# Designing a minibinder for Leptonema ribonuclease H

The target is ribonuclease H from Leptonema.

Target sequence: MEFYLFCDGASRGNPGPAACAAIIYKNSPDSDALLRLGKVLGTATNNVAEYQGLILGLEGLLDHLAKDGVAPASVSLHIRMDSELIIRQLTGQYKVKHEAMKPLFARAKGMLSQFAAVRPEHVRREFNKEADQLANRHLDGLA

Starting binder sequence: SPMTEREVRERMMRRARSIIEQFRRDILRVMRKNGGDLDTPEAREDMKDYKEEFLANMRQAMSDYRYDMEEARAAQ

Predicted complex (target, then binder):
């Protein structure tokens, strides 16, 4: 059983007013979205906002799986982000050095450890457009 | 609605400055930790890690700038 999680964060100032979003698809990213999640973050950097999008998506997926009685250990998860930094941190290519990121990374890794397989992938922003737009709609008060 | 070209440039300039200032703080942190000596193995490894983050953040900022500028120009 496969799921696709697209997530993003937006910040107006780095740090500045921020929001995040996550969009979840079952089986194929070309299908209708299963979940569309977003929230306002207050003041945050771009990288913090993007991690919060990942966390929001993971929490939403785990809650959905629990509601449906599906064990995360039976799920293969594809993660798509336009953040090269975060994807490389998740794959172990980059160390997480900044203190603000360490608890977010630890929380994300803890949730990811529950899945049968996790495939993080850096995608260009044009292929993460829906998550980007959803985060910005929350920032603008339109979602 | 898309930003104007001027708004895209201004946002990129603020973002780039923030990334550069964070890197300057990171360099100072490594120097303080190592008594001003950036040539120790520990200092070199820390500098490598912070440089990787700086370059990744700059690449993403430039990619976002190109995309946002294309959107701004198409809207004019």
């Amino acid at each position: 059983m496969e799921f696709y999680l697209f997530c993003d964060g937006a910040s107006r100032g780095n740090p500045g007013p921020a929001a995040c979003a996550a969009i979840i698809y079952k089986n194929s990213p070309d299908s209708d979205a299963l979940l569309r999640l977003g929230k306002v973050l207050g003041t945050a950097t771009n990288n913090v906002a993007e991690y919060q999008g990942l966390i929001l998506g993971l929490e939403g997926l785990l809650d959905h799986l629990a509601k449906d009685g599906v064990a995360p250990a039976s799920v293969s998860l594809h993660i798509r982000m336009d953040s090269e930094l975060i994807i490389r941190q998740l794959t172990g290519q980059y160390k997480v050095k900044h203190e603000a990121m360490k608890p977010l990374f630890a929380r994300a890794k803890g949730m990811l450890s529950q899945f049968a397989a996790v495939r993080p992938e850096h995608v260009r922003r044009e292929f993460n457009k829906e998550a980007d737009q959803l985060a910005n709609r929350h920032l603008d008060g339109l979602a | 609605s898309p930003m104007t070209e001027r708004e895209v440039r201004e946002r990129m300039m603020r973002r780039a400055r923030s990334i550069i200032e964070q890197f300057r703080r990171d360099i100072l942190r490594v120097m303080r930790k190592n008594g001003g000596d950036l040539d120790t193995p520990e200092a070199r490894e820390d500098m490598k890690d912070y440089k990787e983050e700086f370059l990744a953040n700059m690449r993403q900022a430039m990619s976002d700038y190109r995309y946002d500028m294309e959107e701004a120009r198409a809207a004019q």

Every structure and binding outcome here comes from computer prediction, not from measurement.

## The target's Asn14 and Arg125 loops

Trial 1 is R15F, in the binder's first helix, where Arg15 only grazes the target's Asn14 and Asn46. Does this change reduce affinity?

Prediction: No, it leaves it about as is. The new ring rests against the target's Gly13, Asn14 and Asn46, and some like-charge pairings elsewhere disappear, but none of this adds up to a gain. Arg15 stays.

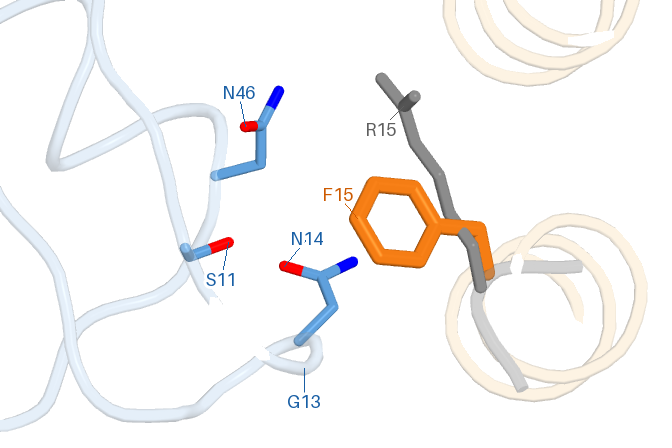
R15F beside the target's Ser11, Gly13, Asn14 and Asn46, with the old side chain gray, the new one orange and the target's residues blue. These views use one predicted model apiece and draw its polar contacts as dashes; only those that persist from model to model count as bonds in the text.

Trial 2 is D64W, in the second helix. The binder's Asp64 lies against the target's Arg125 and forms a salt bridge with it, while sitting near the similarly charged Asp82. Will the variant bind worse?

Prediction: Yes, worse. Tryptophan still touches Arg125 and hydrogen-bonds to Asp82, but it cannot form the salt bridge. That charge pair is probably worth more than relief from the neighboring acid, and Asp64 stays.

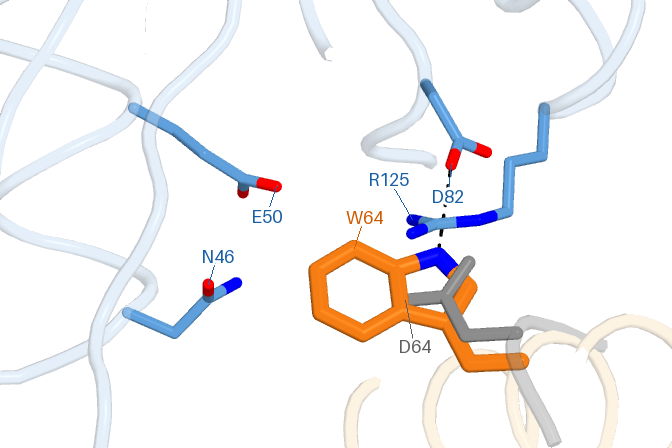
D64W with the target's Asn46, Glu50, Asp82 and Arg125.

## Around the target's Leu85 and Tyr94

Trial 3 is A56Q. The binder's Ala56, in the second helix, sits against the target's Leu85. With only this difference, would binding remain the same?

Prediction: No, it would fall sharply. The variant has no reliable docked position, so there are no new contacts to interpret. A plausible explanation is that alanine's methyl group fits closely against leucine, leaving no room for a longer, polar side chain. The change is dropped.

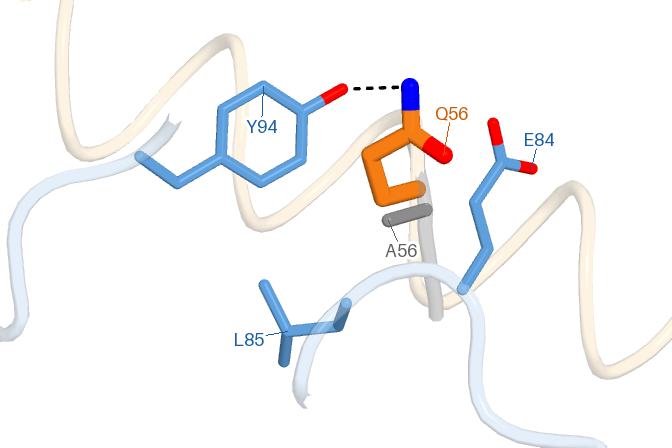
A56Q with the target's Glu84, Leu85 and Tyr94.

Trial 4 is E52Q, one turn earlier, where the binder's Glu52 leans on the target's Tyr94. Does it weaken binding?

Prediction: No, it strengthens it. Glutamine keeps the Tyr94 contact, and an unfavorable approach between the binder's Arg59 and the target's Arg88 disappears. Glu52 had no salt bridge to the target, so a neutral amide of similar shape may simply be easier to shield from water beside an aromatic ring. E52Q joins the working design.

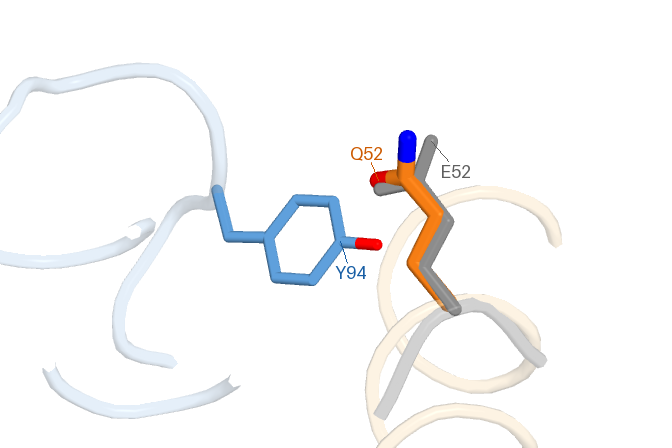
E52Q next to the target's Tyr94.

## Along both binder helices

Trial 5 is R14T. The binder's Arg14, in the first helix, has no lasting contact with the target. Is this variant a poorer binder?

Prediction: No, it binds about equally. Threonine picks up a contact with the target's Gly13, apparently too minor to matter. The working design keeps Arg14.

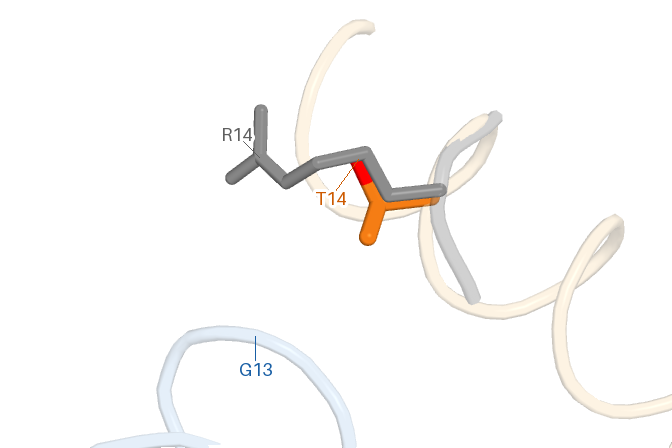
R14T next to the target's Gly13.

Trial 6 is Y50R. In the binder's second helix, Tyr50 lies against the target's Lys97 and His98. Would binding hold steady after this swap?

Prediction: No, it would decrease. Arginine hardly reaches either residue, and the binder's Asp26 also stops packing against His98. The flat ring likely supports this loop better than a flexible side chain that brings positive charge toward a lysine. Tyr50 stays.

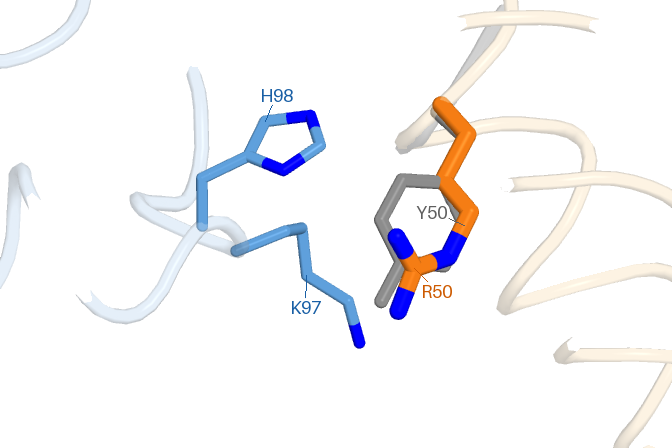
Y50R with the target's Lys97 and His98.

Trial 7 is S63D, farther along the second helix, where the binder's Ser63 makes no consistent target contact. Does it lower affinity?

Prediction: No, affinity is essentially unchanged. Aspartate finds no steady partner either. Nearby, the binder's Gln60 trades a hydrogen bond to the backbone of the target's Asp82 for one to the target's Glu50. The change is not kept.

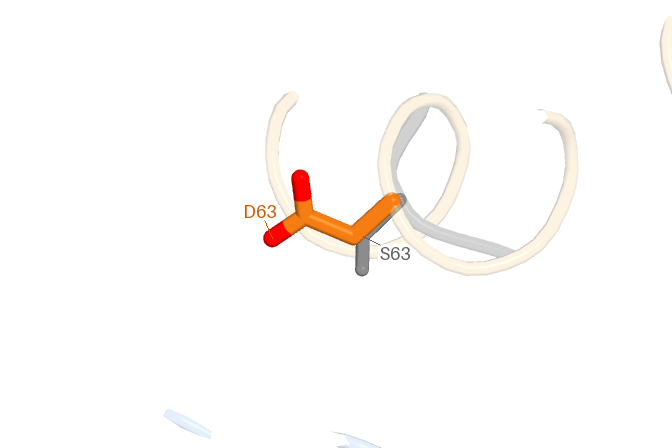
S63D, with no target residue close enough to draw.

## The target's Lys95 and Lys97

Trial 8 is D49Y. The binder's Asp49, in the second helix, nestles against the target's Lys95 and Lys97 and forms salt bridges with them. Is the variant going to bind worse?

Prediction: Yes, much worse. Tyrosine touches the same lysines but cannot balance their charge, and the binder's Glu45 loses its bridge to Lys95 as well. The binder's Arg59 gains a hydrogen bond to the target's Tyr94, but again approaches the target's Arg88. Lost charge pairing is the likely cause, and Asp49 stays.

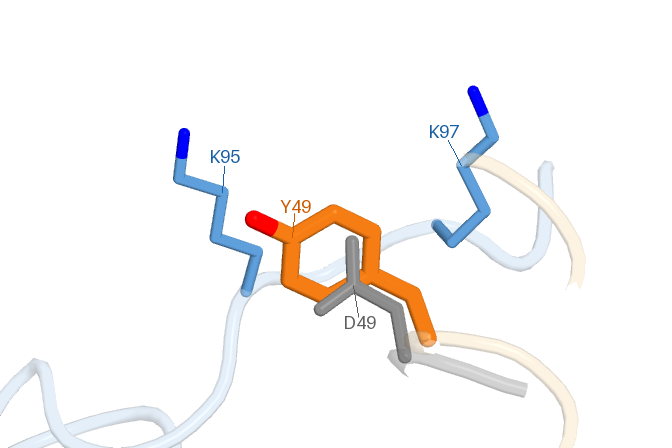
D49Y with the target's Lys95 and Lys97.

Trial 9 is E45Y, a turn earlier, where the binder's Glu45 forms a salt bridge with the target's Lys95. If nothing else differed, would binding stay the same?

Prediction: No, it would weaken. Tyrosine makes no stable target contact, the binder's Asp49 loses its bridge to Lys97, and the binder's Arg59 sits near the target's Arg88 again. The acids facing this loop seem to work as a group, with each helping to position the others. Glu45 stays.

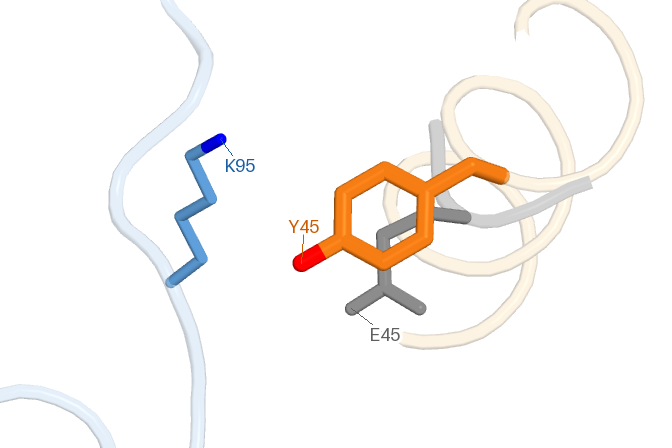
E45Y next to the target's Lys95.

## Back at the target's Arg125

Trial 10 is D68R. Toward the end of the second helix, the binder's Asp68 forms a salt bridge with the target's Arg125. Does reversing its charge reduce affinity?

Prediction: No, it raises it. Arginine forms a salt bridge with the target's Asp132, despite now being a positive charge near Arg125. The binder's Asp64 stops packing against Arg125 but keeps its bridge to it, and no longer crowds the target's Asp82. The binder's Gln60 also gains a hydrogen bond to the target's Glu50.

With Asp64 already serving Arg125, a long basic side chain that recruits a different partner may be more useful than another acid. D68R joins E52Q in the working design.

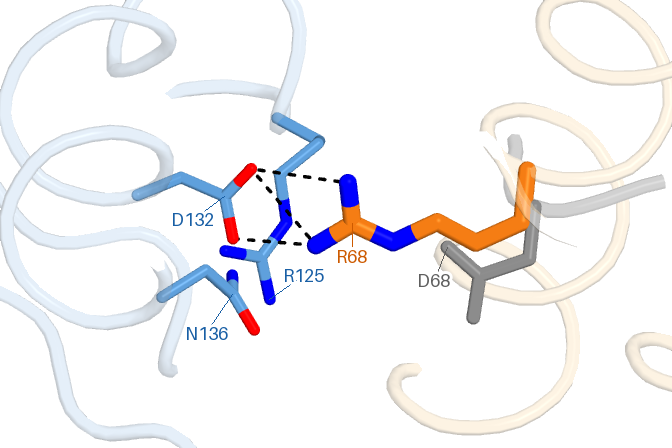
D68R with the target's Arg125, Asp132 and Asn136.

Trial 11 returns to S63D, now with Arg68 in the binder. Ser63 still has no regular partner on the target. Will the variant bind worse in this setting?

Prediction: No, about equally. This time aspartate forms a salt bridge with the target's Arg124 and a hydrogen bond to the backbone of Arg125, while the binder's Gln60 settles against the target's Ser83. The aspartate also lies near the target's Glu126, and that repulsion may offset the gains. Ser63 stays.

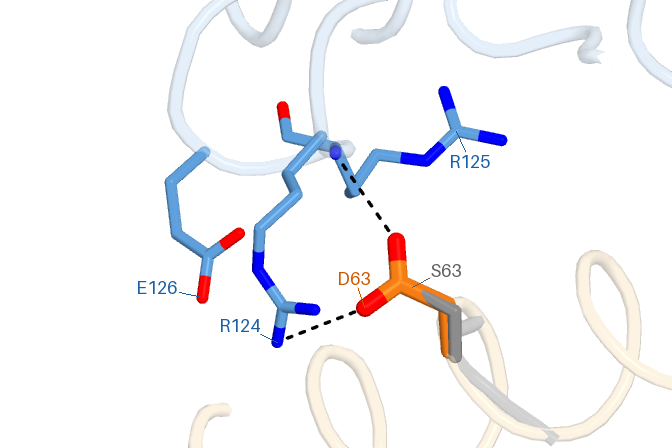
S63D with the target's Arg124, Arg125 and Glu126.

## The target's His98, Glu126 and Asn14

Trial 12 is E53I. Midway along the second helix, the binder's Glu53 touches the target's Leu85 and His98 and hydrogen-bonds to the histidine. Would binding be unaffected by this change alone?

Prediction: No, it would drop steeply. Isoleucine keeps only the Leu85 contact, and the binder shifts on the target. The binder's Gln22 loses its hydrogen bond to His98, and its Glu45 loses the bridge to Lys95. Glu53 appears to anchor the pose through a polar tip that isoleucine lacks, and it stays.

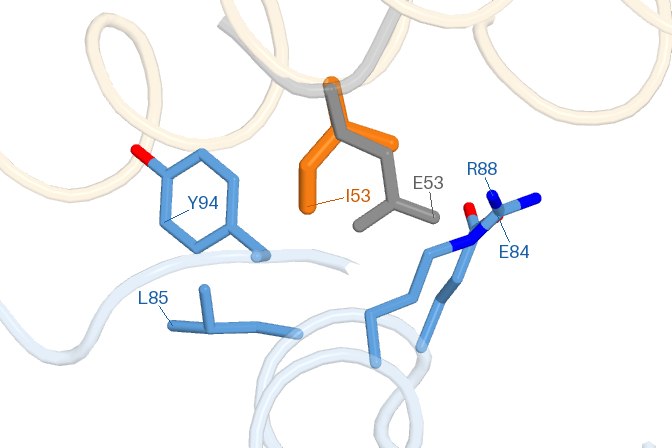
E53I with the target's Glu84, Leu85, Arg88 and Tyr94, with the old binder laid onto the new pose.

Trial 13 is E70R, near the end of the second helix, where the binder's Glu70 has no persistent target contact. Does it cost affinity?

Prediction: No, affinity stays about level. Arginine just brushes the target's Glu126, and the binder's Asp49 regains a bridge to the target's Lys95. Position 70 is probably too peripheral for its charge to count for much. The change is left out.

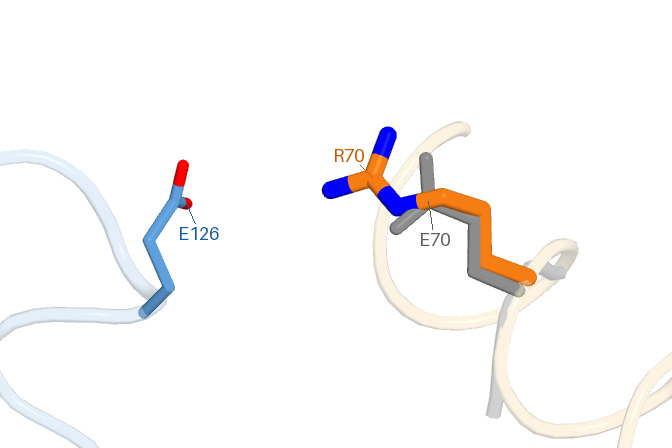
E70R next to the target's Glu126.

Trial 14 is R15L. Back in the first helix, the binder's Arg15 still only skims the target's Asn14 and Asn46. Does the leucine variant bind worse?

Prediction: Yes, far worse. No dependable pose emerges, and arginine's faint contacts do not explain such a loss. Phenylalanine was tolerated here in the starting design, so a simple need for positive charge is unlikely. Side-chain shape or the intervening changes could matter. Arg15 stays.

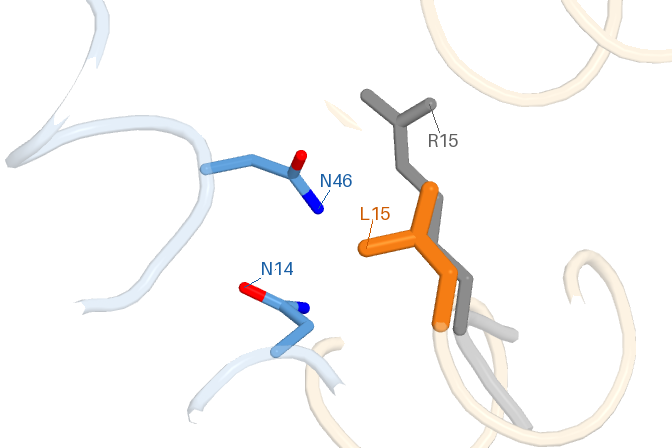
R15L with the target's Asn14 and Asn46, with the variant laid onto the earlier design's pose.

## The binder's helix ends and the lysine loop opposite

Trial 15 is N34S. The binder's Asn34, at the end of the first helix, makes no sustained contact with the target. Would binding remain the same?

Prediction: Yes, roughly the same. Serine does not engage the target either, as one might expect when swapping small polar residues away from the interface. Asn34 stays.

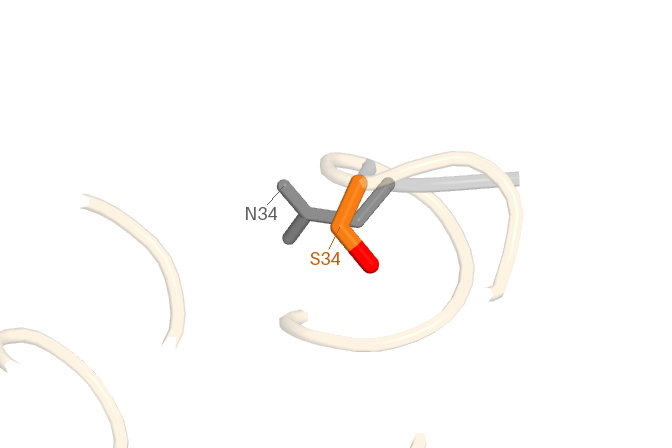
N34S, with no target residue near enough to show.

Trial 16 is Y67F. In the second helix, the binder's Tyr67 rests on the target's Arg125 and Glu126. Does removing its hydroxyl reduce affinity?

Prediction: No, it makes little difference. Phenylalanine keeps those contacts and also touches the target's Lys129. This suggests that the ring supplies the packing and the hydroxyl is dispensable. With no clear gain, Tyr67 stays.

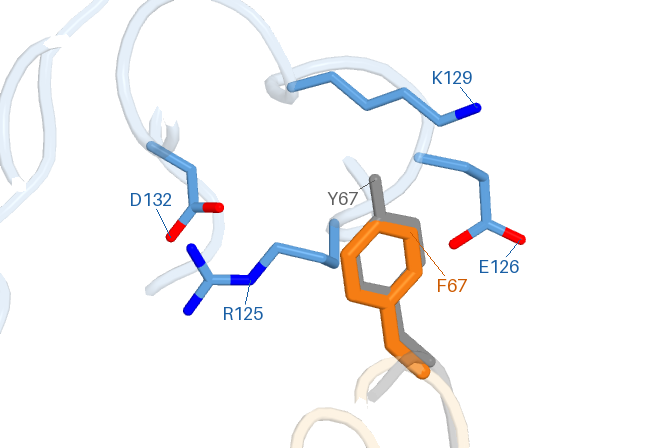
Y67F with the target's Arg125, Glu126, Lys129 and Asp132.

Trial 17 is R66Q, next door, where the binder's Arg66 has no steady hold on the target. Is this variant going to bind more weakly?

Prediction: No, about as well. Glutamine is similarly unengaged, so the charge at this position seems to matter little. The change is not adopted.

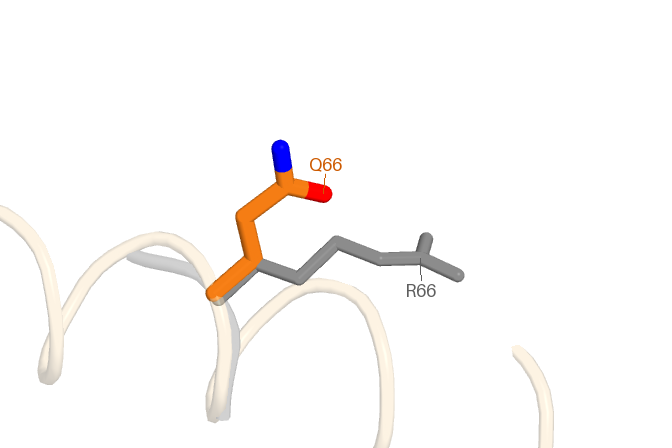
R66Q, with no target residue within drawing range.

Trial 18 revisits D49Y with Arg68 in place. The binder's Asp49 now touches the target's Lys95 and Lys97 but forms a salt bridge only with Lys97. Would binding stay level this time?

Prediction: No, it would decline. Tyrosine again touches the lysines without pairing with their charge, and the binder's Glu53 stops packing against the target's His98. The loss is smaller than before, possibly because there is less charge pairing to give up. Asp49 stays.

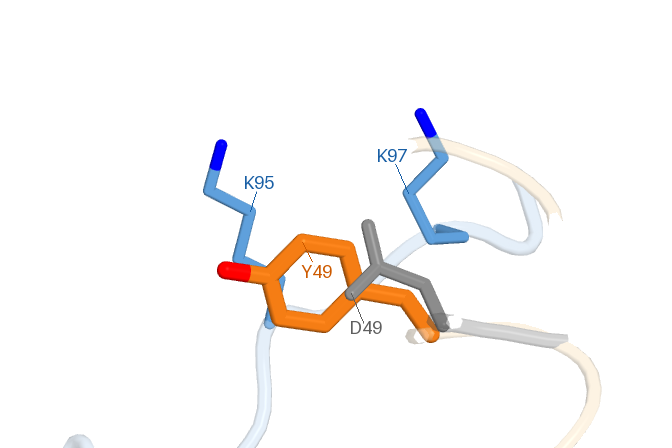
D49Y in the Arg68-containing binder, with the target's Lys95 and Lys97.

## What this target wants from a binder

The best design carries E52Q+D68R. It has a confidently modelled interface and is predicted to bind far better than the starting design.

Final binder sequence: SPMTEREVRERMMRRARSIIEQFRRDILRVMRKNGGDLDTPEAREDMKDYKQEFLANMRQAMSDYRYRMEEARAAQ

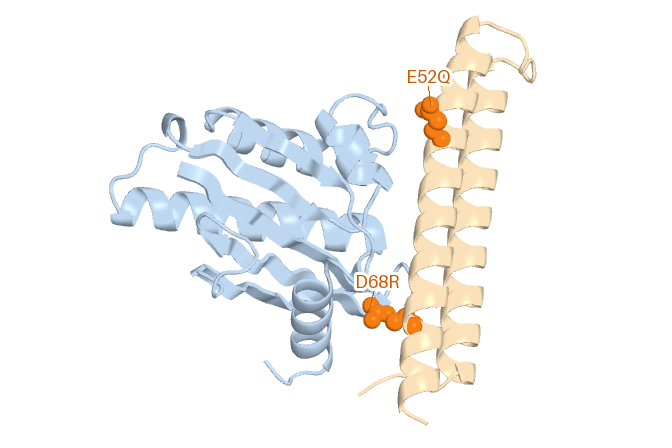
The whole final complex, with the target pale blue, the binder pale orange and the side chains that differ from the start as orange spheres.

The predictions favor a second binder helix that matches the target's charges locally. Acids at binder positions 45 and 49 suit the target's Lys95 and Lys97. Farther along, they favor an acid at 64 for the target's Arg125 and an arginine at 68 to reach the target's Asp132.

Between these patches, the binder does best with an aromatic ring at 50 against the target's Lys97 and His98, a neutral glutamine at 52 against Tyr94, a glutamate at 53 to hydrogen-bond with His98, and a small alanine at 56 against Leu85. Either tyrosine or phenylalanine serves at binder position 67.

Other modelled contacts go untested. The binder's Ser18 meets the target's Asn14, and its Gln22 and Asp26 meet His98. Its Asp46, Asn57, Arg59 and Gln60 pair with the target's Lys97, Asn47, Glu84 and Glu50, respectively.

The predictions argue against replacing the acids at binder positions 45, 49, 53 and 64 with aromatic or hydrophobic residues, and against arginine at 50, glutamine at 56 or leucine at 15. The changes tried at 14, 34, 63, 66 and 70 have little computed effect, even when they add contacts.